A binder for this site has to cover a long, largely helical surface on which leucine, valine, methionine and alanine lie among polar and charged side chains. The chemical problem is to bury the greasy parts without leaving polar groups stranded away from water. The target is tubulin-specific chaperone A from Oryza meyeriana var. granulata.

Target sequence: MVGTIRVDELQKEVEDLQAAKSKVEKEFKALKSFVKEKAILSSSQTLAVMKSLCPQVEIQAVDEGFAETCSEEQALALMDEAQGAATALVDNLEV

The starting design, an 84-residue minibinder, meets it with helices 2 and 3.

Starting sequence: SETEELLNFLDYLIEVLEEAIKEAEKHPNDPIARALIEFFKVLIRVTEFFKEVIKKRPPSKEQIELIRDWAENVEEFAQFVINN

Predicted complex (target, then binder):
Amino acid sequence: MVGTIRVDELQKEVEDLQAAKSKVEKEFKALKSFVKEKAILSSSQTLAVMKSLCPQVEIQAVDEGFAETCSEEQALALMDEAQGAATALVDNLEV
Amino acid sequence: SETEELLNFLDYLIEVLEEAIKEAEKHPNDPIARALIEFFKVLIRVTEFFKEVIKKRPPSKEQIELIRDWAENVEEFAQFVINN
């Protein structure tokens, strides 16, 4: 009798802990999804703004000086860095 | 003017990004936090670049809206990190 009651109590504790773990895992997954979505959106919008401010960023800059109001070299570097940093962040989330 | 308001918002955005970096720095052994810090540092430099371009040539209304939408999204991300 006493041993049977003890086993039932331990089984309930295990079930309660498993439920709590599952809840925490779901919440963490949601946080990671939000961070992933924001990293992707932030870098894609950075690209869109760069293209609007510096139209020559997509066009080989050898022939044109239209981007005298912005440094093509700096814009290209920043877009590459933003994409690289966003990719690294996403890679850390998916592990 | 709309341009001055945007420049002020970009200054504010830099402050929010710096605050988010400070929050992430509380977890120096967390690879996600380290990746966030590096991403936000790049976004600060991107913000400074946008400010320079805007100062040299007043942006069109469409460009103002693009930059504002970008900045609001980045702010939301940084605030999330500060609060979570």
């Amino acid at each position: 009798m006493v041993g049977t009651i003890r086993v039932d109590e331990l089984q309930k504790e295990v079930e309660d802990l498993q439920a709590a773990k599952s809840k925490v895992e779901k919440e963490f997954k949601a946080l990671k999804s939000f961070v992933k979505e924001k990293a992707i959106l932030s870098s894609s919008q950075t690209l869109a703004v760069m293209k609007s401010l510096c139209p020559q960023v997509e066009i080989q800059a050898v022939d044109e000086g239209f981007a005298e109001t912005c440094s093509e070299e700096q814009a290209l570097a920043l877009m590459d860095e933003a994409q690289g940093a966003a990719t690294a962040l996403v890679d850390n989330l998916e592990v | 003017s709309e341009t001055e308001e945007l420049l002020n918002f970009l200054d504010y955005l830099i402050e929010v990004l710096e605050e988010a970096i400070k929050e992430a720095e509380k977890h120096p052994n967390d690879p996600i936090a380290r990746a966030l810090i590096e991403f936000f540092k790049v976004l600060i430099r991107v913000t400074e670049f946008f400010k320079e371009v805007i100062k040299k040539r007043p942006p069109s209304k469409e460009q103002i809206e693009l930059i504002r939408d970008w900045a609001e999204n980045v702010e939301e991300f940084a605030q999330f990190v500060i609060n979570n």

Every structure and binding outcome here is a computer prediction rather than a measurement. Each step makes substitutions in the current lead, the best binder design so far.

## Step 1

What do V42R and R45I in helix 2 do to binding?

Prediction: The pair is predicted to impair binding severely, and the starting design stays. Originally, V42 rests against target E81 and A82, while R45 forms a salt bridge with target E81. The variant has no reliable modelled placement, but crowding a snug site while removing that bridge is a plausible cause.

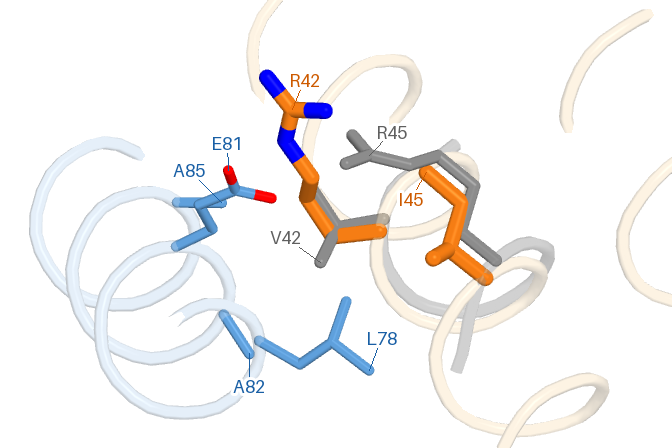
V42R and R45I are shown with old side chains in gray, new ones in orange, and target L78, E81, A82 and A85 in blue. The close-ups each come from a single predicted structure, whose polar contacts are dashed; only those that persist from model to model count as bonds in the text.

## Step 2

How does the binder fare with F39E and F49I in helix 2 and I67V in helix 3?

Prediction: A large predicted loss rules them out. In the current lead, F39 covers target A39, S42, A85 and A86; F49 nestles among target M50, C54, Q74, A75 and L78; and I67 meets target V49 and L53. All three substitutions remove nonpolar surface, but no dependable complex emerges to suggest which matters most.

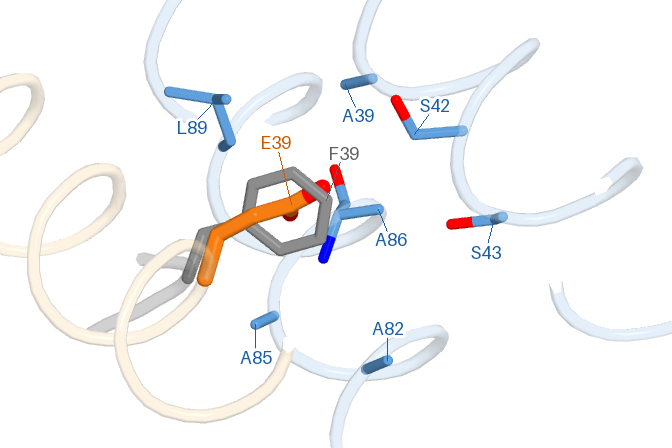
F39E is shown near target A39, S42, A85 and A86.

## Step 3

What follows from L66I and F77Q in helix 3?

Prediction: They are expected to reduce affinity sharply and are dropped. Binder L66 normally touches target V49, and F77 lies against target V35 and K38. The variant's placement is uncertain, though glutamine may be too polar here, and isoleucine may fit the helix less well.

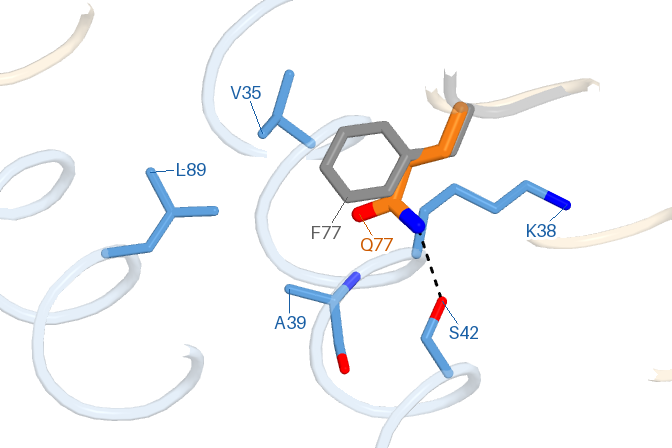
F77Q appears beside target V35, K38 and A39.

## Step 4

What happens with F39H in helix 2 and F80E in helix 3?

Prediction: The pair is predicted to be deleterious and is not kept. Histidine hydrogen-bonds to target S42 and touches L89, but gives up target A39 and A85. Glutamate keeps target F34 while losing L31 and V35. Reduced nonpolar coverage at either position could outweigh the new bond.

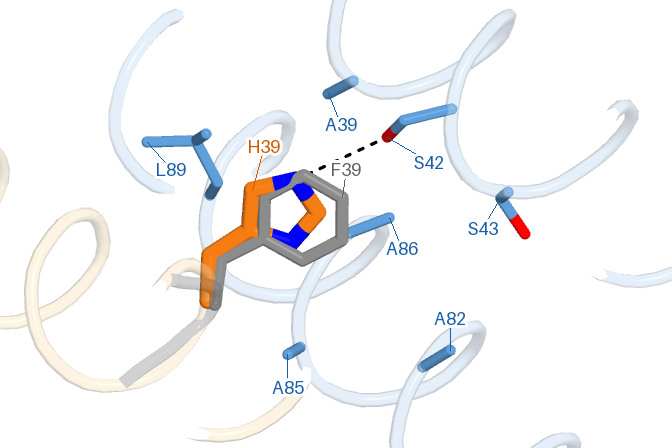
F39H is drawn with target S42, A85, A86 and L89.

## Step 5

How do K61P and F77L in helix 3 affect binding?

Prediction: They are predicted to improve binding, and this design becomes the current lead. Leucine preserves the phenylalanine's contacts with target V35 and K38, suggesting that a smaller hydrophobic group suffices. Nearby, binder N73 trades a hydrogen bond to target Q45 for one to the backbone of target K38. Position 61 has no lasting target contact, though proline might influence the helix, so the credit cannot be divided.

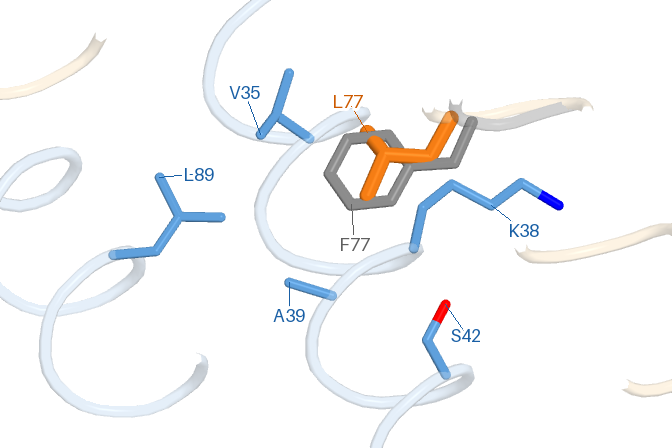
F77L is shown beside target V35 and K38.

## Step 6

What is the effect of A35T and R45F in helix 2 with D69N in helix 3?

Prediction: The set is predicted to diminish binding, so the lead stands. Threonine keeps target L89, adds A88 and hydrogen-bonds to N92. However, F45 only grazes target L78 and cannot form the salt bridge to E81, which may be the greater cost. Binder position 69 remains peripheral.

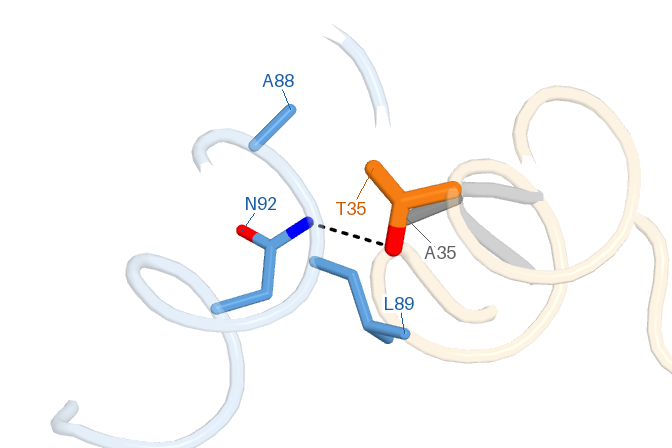
A35T appears with target A88, L89 and N92.

## Step 7

Where do E5A in helix 1 and V46I in helix 2 leave the design?

Prediction: The result is a predicted loss, and neither is retained. Binder position 5 lies off the interface. Isoleucine touches target T46 and L78 just as valine does, while binder L66 loses target V49. The extra methyl group may nudge the helices apart, but the contacts do not settle this.

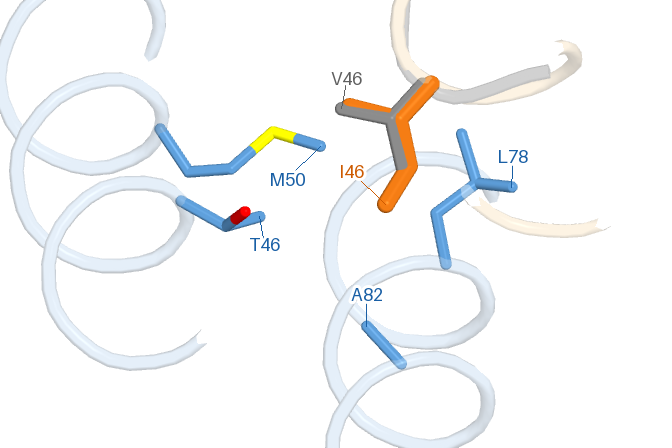
V46I is drawn near target T46, M50 and L78.

## Step 8

What comes of pairing E38W with F49I in helix 2?

Prediction: Affinity is expected to fall steeply, and the pair is discarded. Tryptophan reaches target E81, G84 and A85, where glutamate hardly engages. Isoleucine, though, only skims target M50 and L78 and loses C54, Q74 and A75. It probably cannot fill the hollow that the aromatic ring occupies.

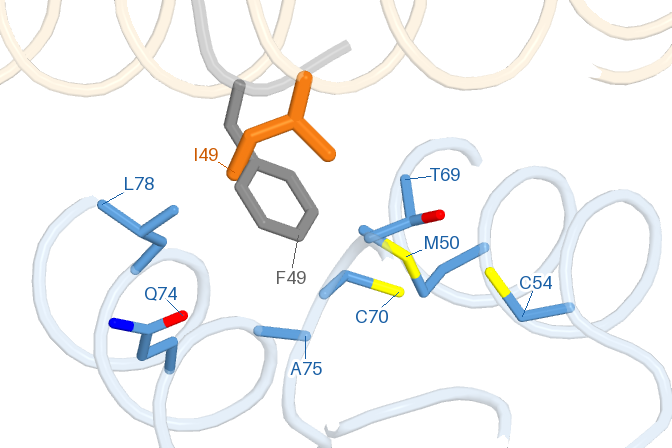
F49I is shown among target M50, C54, Q74, A75 and L78.

## Step 9

How does binding respond to A35K in helix 2 with I67L and F80Q in helix 3?

Prediction: The combination is predicted to be neutral, and the lead is unchanged. Lysine adds target A88, leucine loses target L53, and glutamine keeps target L31 and F34 but not V35. Binder I54 and Q63 now touch target L53, so small gains and losses may cancel.

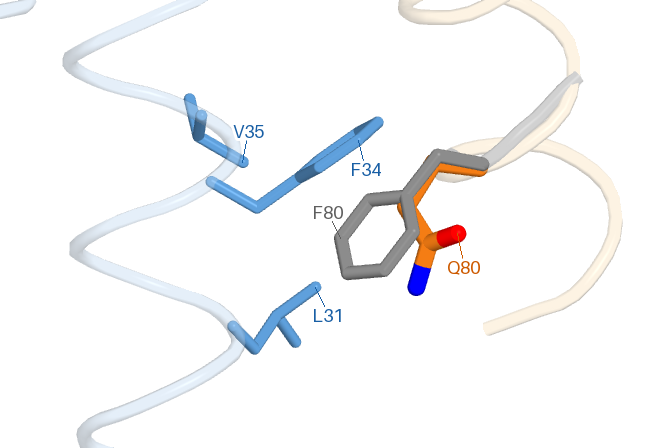
F80Q appears beside target L31, F34 and V35.

## Step 10

What do V53F in helix 2 and L66S in helix 3 bring?

Prediction: They are predicted to impair binding and are set aside. Phenylalanine keeps target L53 and adds C54, but serine scarcely reaches target V49. Binder W70 also loses that valine, and Q63 loses a hydrogen bond to target S52. Uncovering target V49 is a plausible cost.

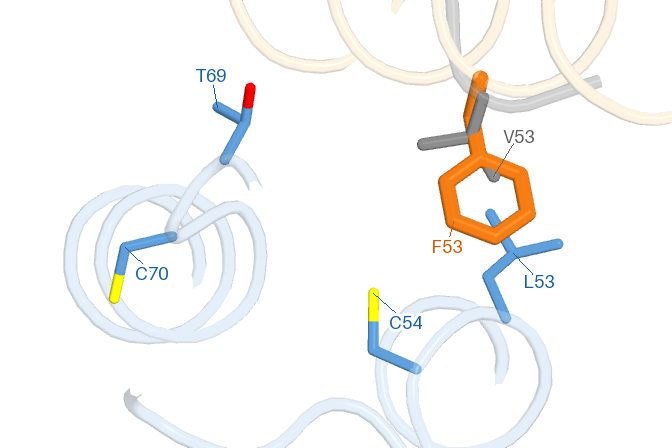
V53F is drawn with target L53 and C54.

## Step 11

What results from L10F in helix 1 with F80E and I82A in helix 3?

Prediction: A predicted gain makes this the current lead. E80 still lies against target L31 and F34, presumably with its charge toward water, but releases V35. Binder I54 gains target L53, while E76 loses target F34. Positions 10 and 82 make no persistent target contact and may adjust the binder's own packing. The contacts do not clearly explain the gain, but it makes F39H the likelier culprit in step 4.

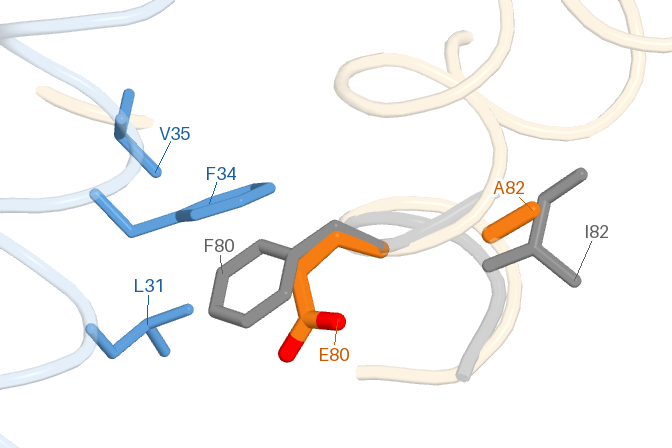
F80E and I82A are shown with target L31, F34 and V35.

## Step 12

How do two tyrosines in helix 2, E38Y and F49Y, fare?

Prediction: Modelled binding is essentially unchanged, so the lead stays. Y38 settles against target A85. Y49 keeps the phenylalanine's contacts and adds a hydrogen bond to the backbone of target S71, which may only repay the cost of taking its hydroxyl out of water.

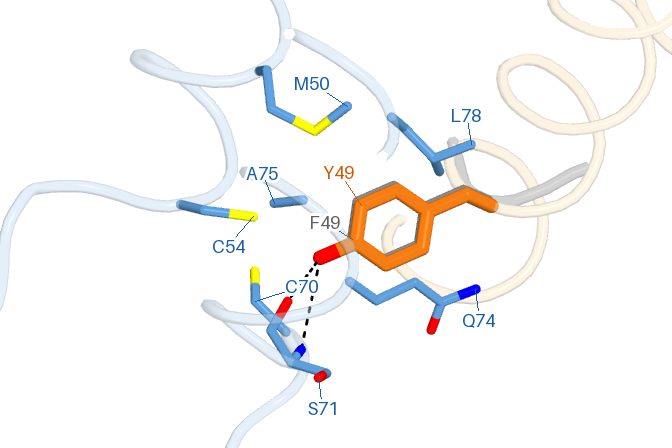
F49Y appears among target M50, C54, S71 and L78.

## Step 13

What happens with H27E in a loop and V81L in helix 3?

Prediction: The pair is expected to enhance affinity, and both enter the current lead. Leucine brushes target V35, which valine does not steadily reach, while position 27 stays off the interface. So light a contact explains little; leucine's preference for helices or the altered charge may contribute.

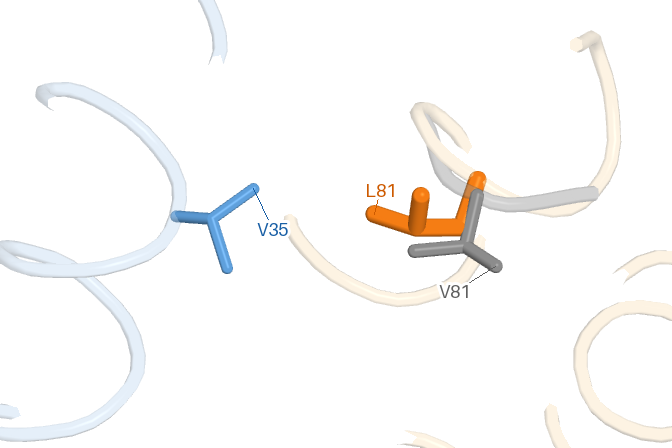
V81L is drawn beside target V35.

## Step 14

What is the outcome of A35L, F49Y and I54F, all in helix 2?

Prediction: They are predicted to be strongly deleterious and are rejected. L35 adds target A88 and N92, Y49 bonds to the target S71 backbone but loses C54, and F54 stays on target L53. Meanwhile, binder I67 loses target L53 and binder W70 loses target V49. Since F49Y is tolerated in step 12, added bulk at 35 or 54 may be displacing helix 3.

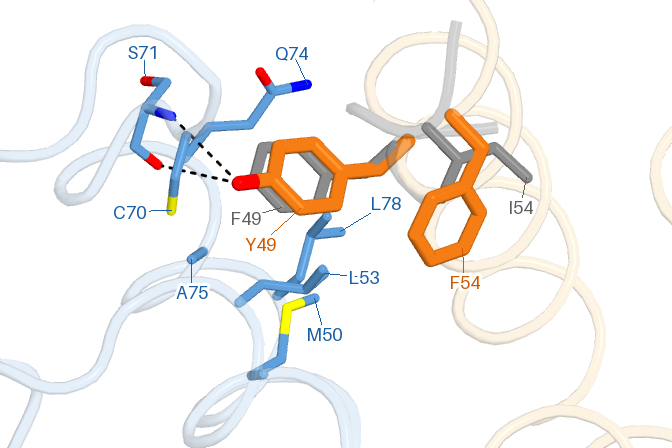
F49Y and I54F are shown near target M50, L53, S71 and L78.

## Step 15

How do A35V and V46E in helix 2 change binding?

Prediction: They are predicted to diminish it, and the lead holds. Valine adds target A88. Glutamate hydrogen-bonds to target T46 but leaves L78, and binder W70 no longer packs against target T46 or V49. Placing a charge in this largely nonpolar stretch is the likely penalty.

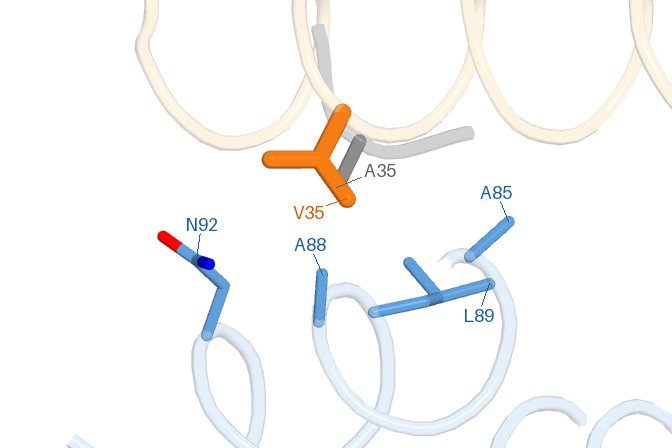
A35V appears with target A88, L89 and N92.

## Step 16

What follows from F49N in helix 2 and N73I in helix 3?

Prediction: The predicted loss is large, and neither is kept. Of the ring's former partners, N49 retains only target L78. I73 touches target L41, S42 and Q45 but cannot reproduce asparagine's hydrogen bonds to target K38 and S42. Each site appears to receive unsuitable chemistry, though their shares are unknown.

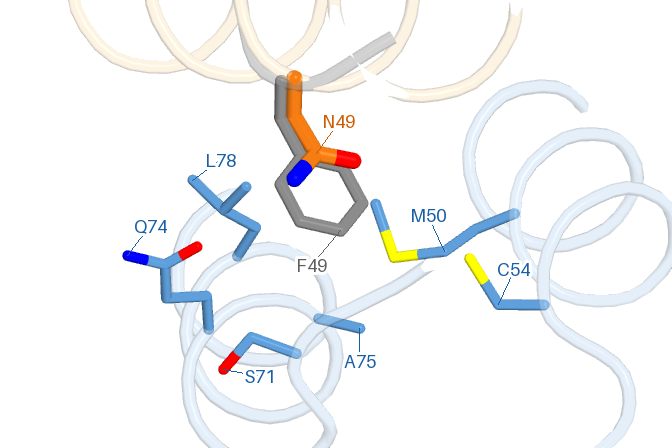
F49N is drawn among target M50, C54, Q74 and L78.

## Step 17

What do E5A in helix 1 and W70R and E80F in helix 3 do together?

Prediction: They are expected to reduce affinity greatly and are dropped. In the current lead, W70 spans target Q45, T46 and V49 and hydrogen-bonds to T46. The variant cannot be placed reliably. Tryptophan's removal is the main suspect, because position 5 is off the interface and earlier leads carry F80.

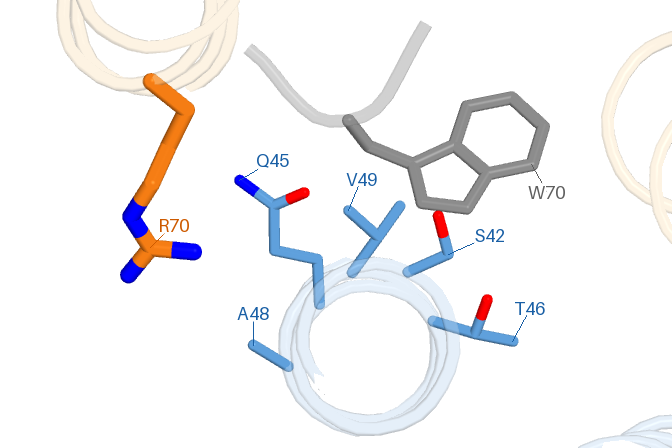
W70R is overlaid on the earlier design's pose, near target Q45, T46 and V49.

## Step 18

How does the design fare with F49Y in helix 2 and N73Y in helix 3?

Prediction: The pair is predicted to impair binding heavily, leaving the lead in place. Y49 makes the same contacts as in step 12. Y73 leans on target K38, L41 and Q45 but forfeits the hydrogen bonds to K38 and S42, which points to position 73 as the probable cause.

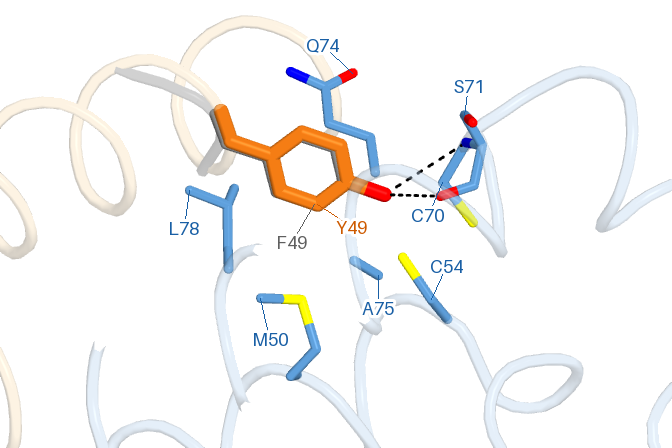
F49Y is shown with target M50, C54, S71 and L78.

## Step 19

What is the effect of L36K in helix 2 and W70R in helix 3?

Prediction: A large predicted loss excludes both. Lysine all but loses leucine's contact with target L89. Arginine hydrogen-bonds to target Q45 but abandons T46 and V49, while binder V46 loses target T46 and binder F50 loses target V49 and L53. Flexible, charged chains seem unable to support this hydrophobic packing.

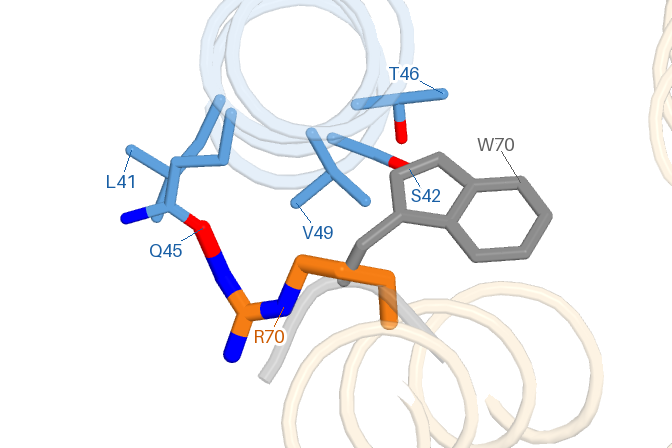
W70R appears beside target Q45, T46 and V49.

## What the target wants

The best design is the lead from step 13, predicted to bind far better than the start. It carries L10F, H27E, K61P, F77L, F80E, V81L and I82A.

Final sequence: SETEELLNFFDYLIEVLEEAIKEAEKEPNDPIARALIEFFKVLIRVTEFFKEVIKKRPPSPEQIELIRDWAENVEELAQELANN

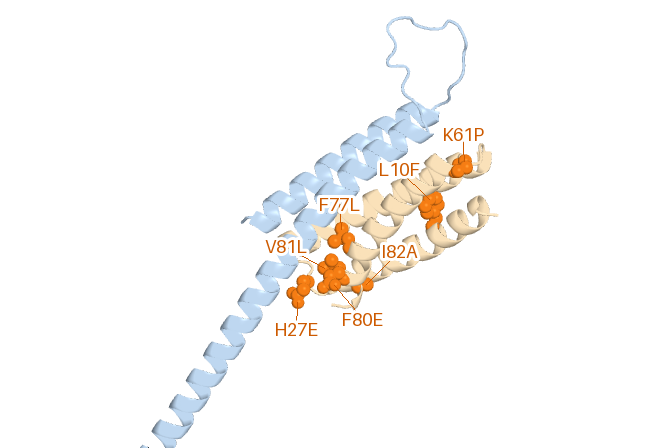
The final complex shows the target in pale blue, the binder in pale orange, and side chains that differ from the start as orange spheres.

The predictions favor aromatic anchors on the binder: F39 over the target's alanine-rich patch, F49 between target M50 and L78, and W70 across target T46 and V49. Tyrosine can be tolerated at 49, with no evident advantage. Around these, the favored designs keep nonpolar L36, V42, V46, F50, V53, I54, L66 and I67.

They also favor specific polar partners: a compact N73 bonding to target K38 and S42, and R45 pairing with target E81. Leucine serves at binder positions 77 and 81, and position 80 accepts a polar or acidic side chain.

Because the substitutions come in groups, advice on single positions remains an inference. With that caution, the predictions disfavor shrinking the anchors, placing charge in the hydrophobic center, adding bulk where packing is already close, and trading established hydrogen bonds or salt bridges for more nonpolar contact.